How does a small protein get a grip on a surface that is mostly grease? Nonpolar side chains offer plenty to bury, but few of the directional bonds that fix a partner in one place. That was the problem posed by our target, an outer membrane protein beta-barrel domain-containing protein from Chitinophagaceae.

Here is the target sequence: MFSMSKYFTSILFLLFSFSVYAQDDEEETDKPAAIDSFYQLRLGFDISKPIITNFVHERQAYEFELDFYRKKDMYYVLDAGWGRGYQDSAYLNYKSSNTFVKAGINKGLFTRLFPNDWDQAFVGVRYALAFIERSDARYTIFDSFWGNTSGIIQGKNQTAHWVELTGGVRVELAKGLFTGWTIRGKFLLNGKQFKDLPPPYVAGYGRGDKNSIFDFNFYISYAIRWKKKGL

And here is the starting minibinder, 75 residues forming two helices joined by an acidic loop: EEDEEDRRKFKIALFFASSANVIKAFLKFKEEDDGDDDEDDEDRFGAFVGLFLTAFELFIKVFEKLKKEYKEREQ

Predicted complex (target, then binder):
Amino acid sequence: MFSMSKYFTSILFLLFSFSVYAQDDEEETDKPAAIDSFYQLRLGFDISKPIITNFVHERQAYEFELDFYRKKDMYYVLDAGWGRGYQDSAYLNYKSSNTFVKAGINKGLFTRLFPNDWDQAFVGVRYALAFIERSDARYTIFDSFWGNTSGIIQGKNQTAHWVELTGGVRVELAKGLFTGWTIRGKFLLNGKQFKDLPPPYVAGYGRGDKNSIFDFNFYISYAIRWKKKGL
Amino acid sequence: EEDEEDRRKFKIALFFASSANVIKAFLKFKEEDDGDDDEDDEDRFGAFVGLFLTAFELFIKVFEKLKKEYKEREQ
């Protein structure tokens, strides 16, 4: 029997390790990168989820990403957004809406090609929260012998927690203009609260009835830079 | 000089070529993942790790090739 507790413990340990590592101010090699003379703040918008809404109308998500470069190919990352989902079938009708936030880090994997190279390939982790409003759900039980019956499951507000392992690239197309993608593995930490009736969709995570979600985002981003004082 | 424009064009071409391969691999993974109701989470995680490693191997090879070409131009 496999359970979320195996993955939860491993993911929590990994997040703790990244937090400790991110606080470690490991200084430069013999040849510091020219970009370490700058801070960079980058704001991105995911274009993949709005495009998907045109094809899967019952799922809507808007996702933004803010990251901050300090040094040594390490970015602090915040993701946030909102969305909604619904299910409308003969036997079950309900909807949900939510907001979400994620916080974490991205660490670059490559030696920089050029001193002024802001391109990155990275791995990272996130801790995420979603605040969910699930509507009342109307259900119908079909029984050819006794006839159909219907009922209502009361709506409620829920909080979801999950962790993510991320990997991706960001490439500068023009000064300050980036594009790129992120592949995400998402692992729900408190999925038991959804056993009675999962939300149809949780923006930032995915289907409420899955304890793990593997996902993809495609970003257009813009960044500003400024020089570090005294360096 | 023309080196910055050539670098930008080359990098954009490599980004799209490499990203197309990664997107294709992810879509294939997602199709298989969605179609298997009895696959447990450990097997799904293993397959995801494989995709992750494949995606970065593709980019590592591309960046190492670029690194060699541009170091030759500096000499």

Every structure and outcome I describe came from computational prediction of the interface, and none was measured. A script chose the swaps, always in the binder, and each design was compared with the best so far, the incumbent.

We began with Lys11Leu, and the modelled complex was less stable. In the first helix, Lys11 had made a salt bridge to target Asp119 and a hydrogen bond to the backbone of target Glu172, while lying against target Val171. Leucine can supply neither polar bond, which may be why the variant had no reliable placement.

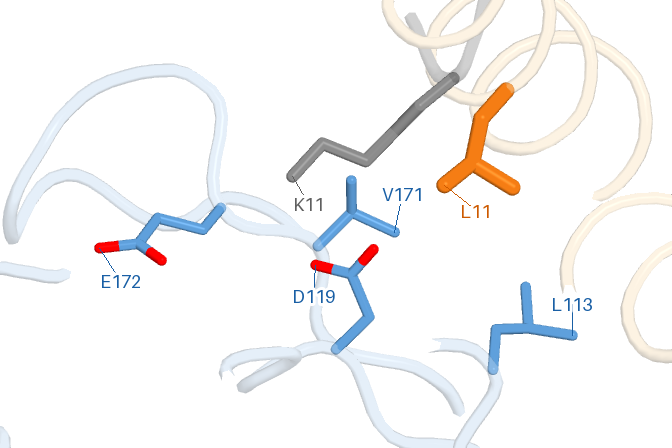
Lys11Leu laid onto the earlier pose near target Asp119, Val171 and Glu172, with the old side chain gray, the new one orange and target residues blue. These views use one predicted model apiece and draw its polar contacts as dashes; the description keeps to bonds found in a majority of the models.

The Phe59Val design was predicted to be better able to bind. From the second helix, valine reached the same target residues as phenylalanine had: Phe110, Val169 and Trp181. Perhaps the smaller group sat more easily between those rings. This became the incumbent.

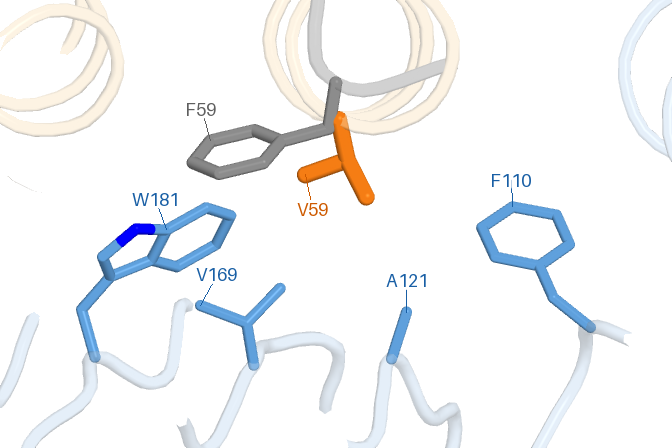
Phe59Val among target Phe110, Val169 and Trp181, with the old binder laid onto the new pose.

Predicted affinity for Asp40Gly went down sharply. Asp40, in the binder's loop, had no consistent contact with the target, yet the variant's position became uncertain. Glycine may have made the approach to the second helix too flexible, but the contacts gave no explanation.

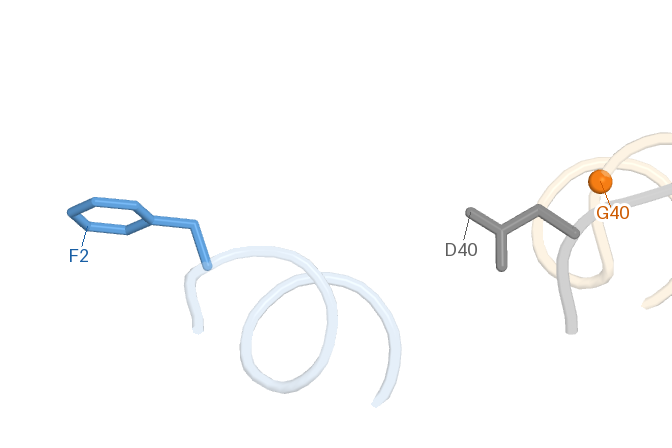
Asp40Gly, shown with target Phe2.

For Glu64Ala, the computed affinity declined. Glu64, in the second helix, had sat near the like charge of target Asp25, and alanine made no lasting contact. Removing a repulsion would ordinarily help, so the cause was unclear, and the incumbent stayed.

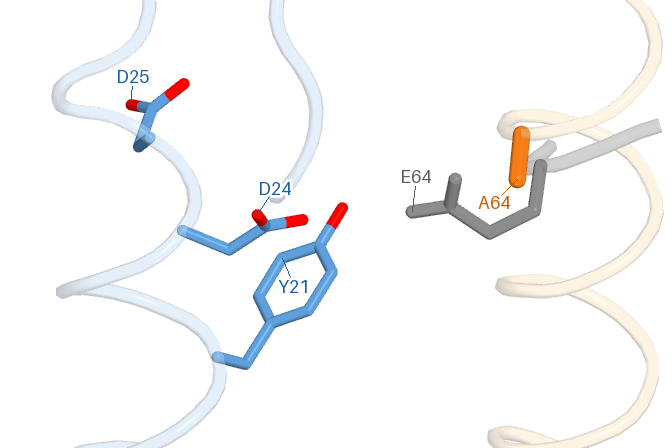
Glu64Ala near target Tyr21, Asp24 and Asp25.

With Arg44Val, the binder's predicted hold loosened greatly. Early in the second helix, Arg44 had hydrogen-bonded to both the side chain and backbone of target Ser212 and rested against target Phe214, despite the positive charge of target Lys210 nearby. Valine is short and cannot make those side-chain bonds, and no dependable arrangement emerged.

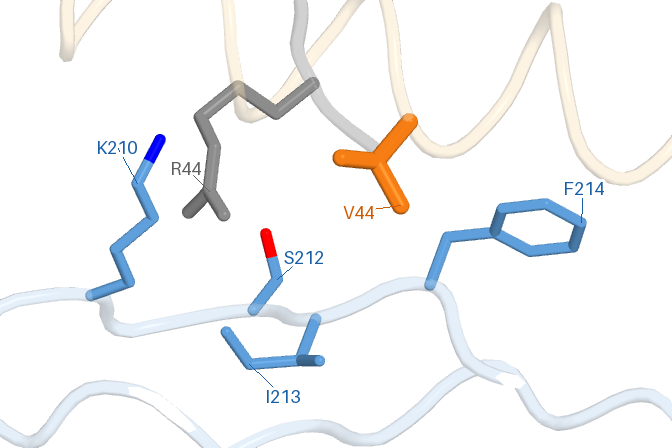
Arg44Val beside target Lys210, Ser212 and Phe214.

Following Leu66Gln, the modelled complex was far less stable. Glutamine still met target Leu113, as leucine had, but put a polar amide against hydrocarbon. In the other helix, binder Lys11 and Lys30 lost their hydrogen bonds to the target backbone, and binder Phe15 left target Phe218. A poor local match may have shifted the whole binder.

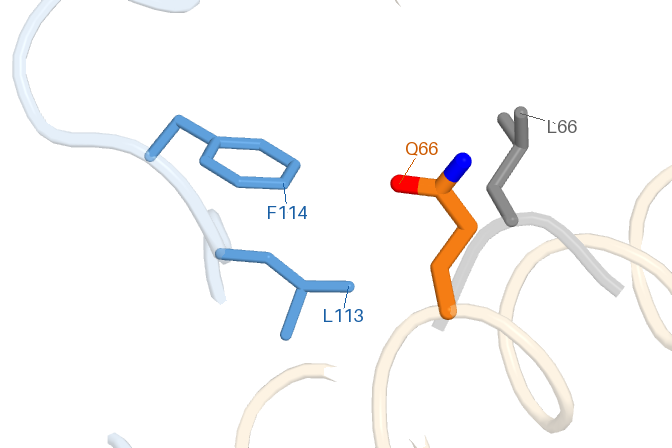
Leu66Gln next to target Leu113 and Phe114.

The Arg44Asn design was expected to be much less able to bind. As with valine, it could not be placed with confidence. Asparagine can donate hydrogen bonds, so polarity alone seemed insufficient. Both replacements probably lacked the reach that let arginine engage target Ser212 and Phe214 together.

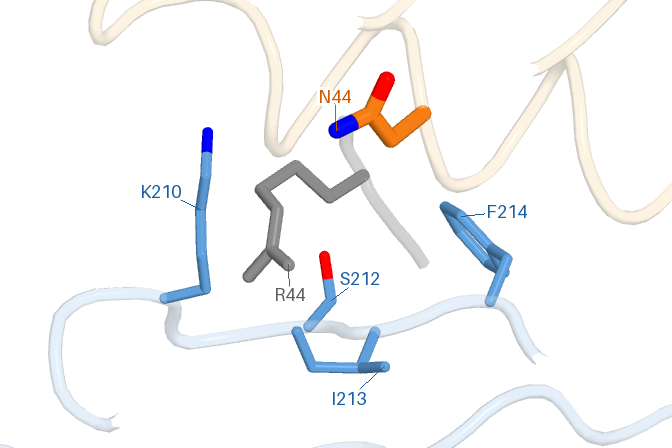
Arg44Asn beside target Lys210, Ser212 and Phe214.

Lys11Leu came up again, now alongside Val59, and predicted affinity went down steeply. Once more the model found no convincing placement. The polar links to target Asp119 and Glu172 apparently mattered on either background.

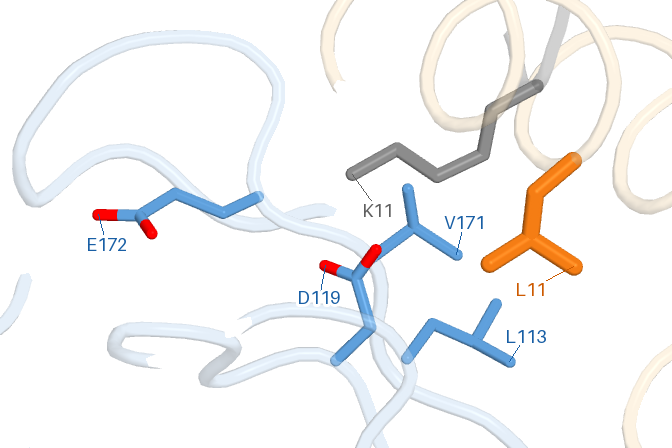
Lys11Leu near target Asp119, Val171 and Glu172.

For Tyr70Met, the computed affinity declined a great deal. Near the end of the second helix, methionine kept tyrosine's contact with target Phe114, and binder Asp41 even gained a hydrogen bond to target Tyr7. The contacts did not account for the drop, though a flexible chain may be a poor substitute for one ring meeting another.

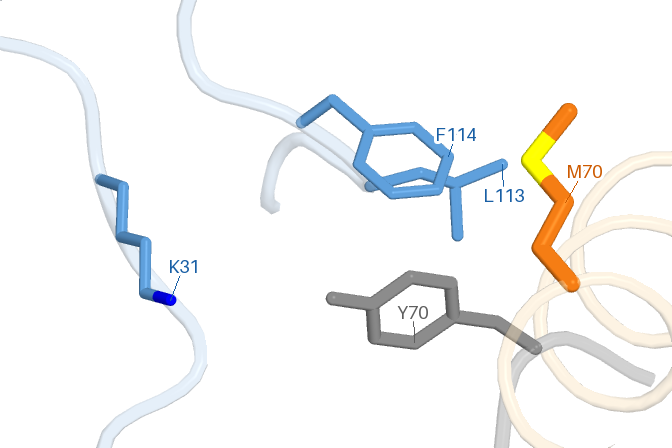
Tyr70Met with target Leu113 and Phe114.

With Phe15Tyr, the predicted hold became much looser. In the first helix, Phe15 had nestled among target Val169, Val171, Thr179, Gly180, Trp181 and Phe218. Tyrosine lengthens that ring by a hydroxyl, for which there may have been no room, and the binder's position was left in doubt.

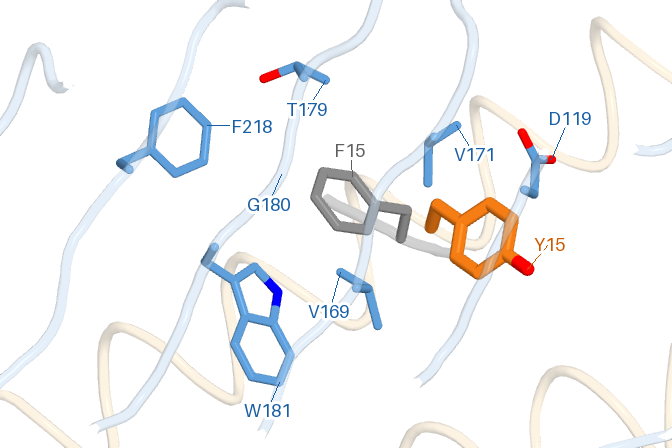
Phe15Tyr among target Val169, Val171, Thr179, Trp181 and Phe218.

Following Arg7Tyr/Asp37Pro/Lys67Glu, the modelled complex was less stable. Tyr7 in the binder's first helix gave up arginine's contact with target Phe114, Pro37 in its loop lost a salt bridge to target Lys210, and its Glu67 stayed against target Leu113. Binder Lys11 gained a salt bridge to target Asp117 but let go of target Val171 and Glu172. No single swap could be blamed.

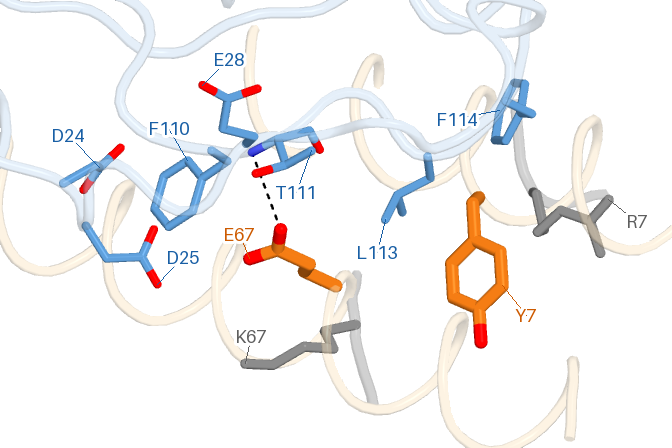
Lys67Glu and Arg7Tyr, with target residues including Phe110, Leu113 and Phe114.

The Ser19Thr design was predicted to be better able to bind. In the first helix, serine had hydrogen-bonded to target Trp181. Threonine instead nestled against target Trp181 and Phe218, while binder Phe15 withdrew from both. The added methyl probably suited these aromatic surfaces well enough to repay the lost bond. This design, carrying Val59 and Thr19, became the incumbent.

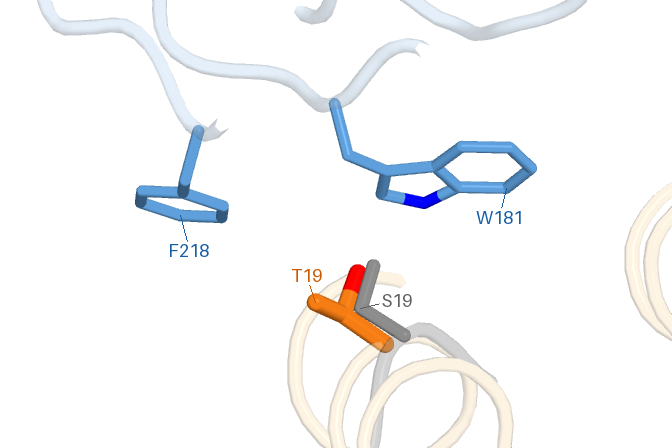
Ser19Thr against target Trp181 and Phe218.

Predicted affinity for Phe45Asn/Phe52His/Ala55Met went down sharply. Along the second helix, Phe45 had lain against target Phe187 and Phe214, Phe52 had covered target Val123, Thr166 and Gly167, and Ala55 had just grazed target Trp181 and Ile183. The variant had no trustworthy placement. Polar groups on a greasy face or crowding by methionine could each have contributed.

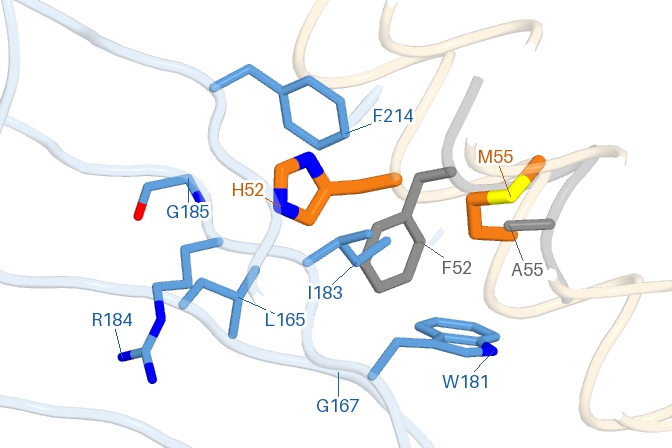
Phe52His and Ala55Met near target Gly167, Trp181 and Ile183.

For Asp3Lys, the computed affinity declined heavily. Neither residue made a stable contact with the target. Yet binder Lys11 and Lys30 lost their bonds to the target backbone, and Lys11 left target Val171, although binder Arg7 picked up target Phe114. A negative charge often stabilizes the start of a helix, so reversing it may have acted indirectly.

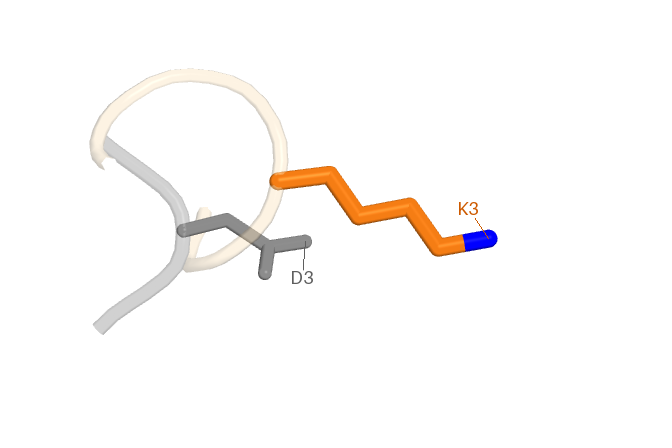
Asp3Lys, with no target residue close enough to be drawn.

With Val49Ile, the predicted hold was essentially unchanged. In the second helix, isoleucine reached target Leu14, where valine had made no regular contact. Binder Phe56 gained target Tyr21 and Phe110 but left target Gly167. The new contacts brought no clear benefit, and the incumbent remained.

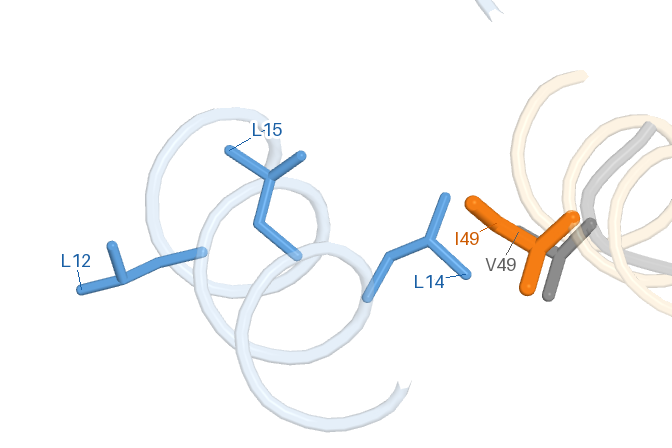
Val49Ile near target Leu12, Leu14 and Leu15.

Following Ile23Leu/Phe45Leu/Tyr70Phe, the modelled complex was less stable. Binder Leu23 kept its contact with target Phe216, and binder Phe70 kept target Leu113 and Phe114. Binder Leu45 retained target Phe187 but no longer reached target Phe214. That shrinkage was a plausible cause, though the swaps were not tested separately.

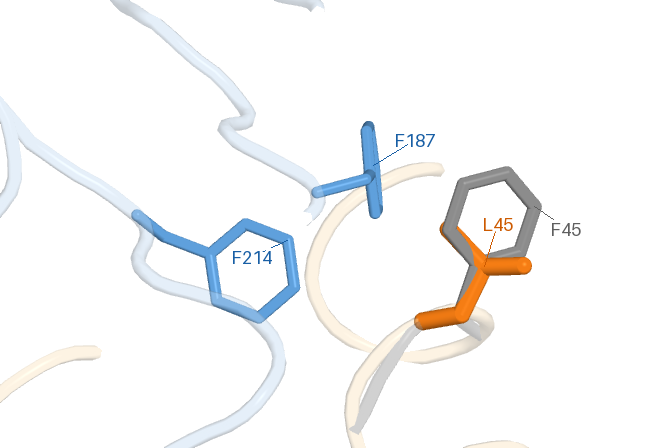
Phe45Leu with target Phe187 and Phe214, the old binder laid onto the new pose.

The Phe15His/Ile23Leu/Val49Ile design was expected to be better able to bind. Binder His15 kept target Val171, gave up target Val169 and Gly180, and hydrogen-bonded to target Thr179. Binder Leu23 stayed against target Phe216, and binder Ile49 only brushed target Leu14. Elsewhere, binder Phe16 met target Leu173 and binder Leu51 met target Ile183.

Histidine may offer a polar bond from a ring compact enough to fit where tyrosine seemingly could not. Val49Ile had been neutral alone, but nothing isolated the other swaps, so the credit belonged to the combination. All three entered the new incumbent.

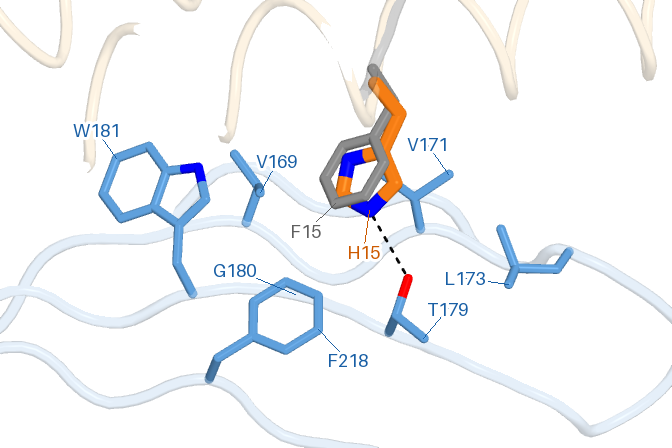
Phe15His near target Val169, Val171 and Thr179.

Predicted affinity for Arg7Tyr, now on its own, stayed about the same. Tyrosine lay against target Phe114 as arginine had, suggesting that either flat group would serve. Binder Arg8 gained a hydrogen bond to the backbone of target Leu173, while binder Phe45 left target Ser10. The incumbent stood.

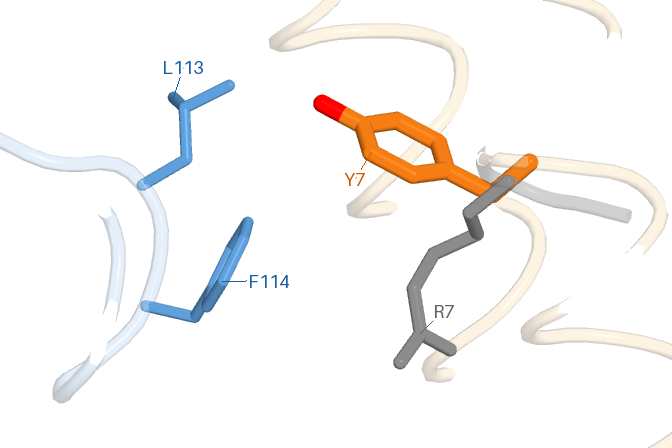
Arg7Tyr beside target Leu113 and Phe114.

The best design overall was therefore Phe15His/Ser19Thr/Ile23Leu/Val49Ile/Phe59Val, predicted to bind far better than the start, with a confidently modelled interface.

Here is its sequence: EEDEEDRRKFKIALHFASTANVLKAFLKFKEEDDGDDDEDDEDRFGAFIGLFLTAFELVIKVFEKLKKEYKEREQ

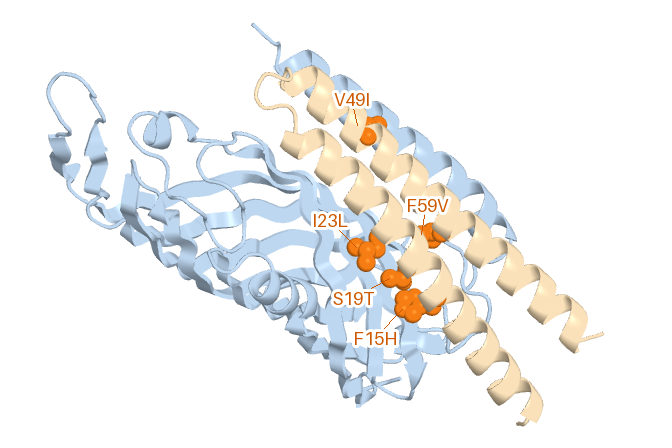
The whole final complex, with the target pale blue, the binder pale orange and the side chains that differ from the start as orange spheres.

So what did this target want? The predictions favored a broad nonpolar face, with binder phenylalanines at 26, 45, 48 and 52 spread over the target's strands, although none was tested alone. Around target Trp181 they favored compact, branched side chains, Thr19 and Val59. Toward target Leu113 and Phe114, they favored keeping binder Leu66 and Tyr70.

They also favored long polar anchors: binder Lys11 for target Asp119 and Glu172, and binder Arg44 for target Ser212. Histidine at binder position 15, bonded to target Thr179, did well in combination, while positions 7 and 49 tolerated the swaps tried there singly.

The predictions argued against shortening those anchors, putting tyrosine at binder position 15, or making position 66 polar. They also warned against treating binder Asp3, Asp40 and Glu64 as free to change, since each swap cost predicted affinity even though none of those residues was seen gripping the target.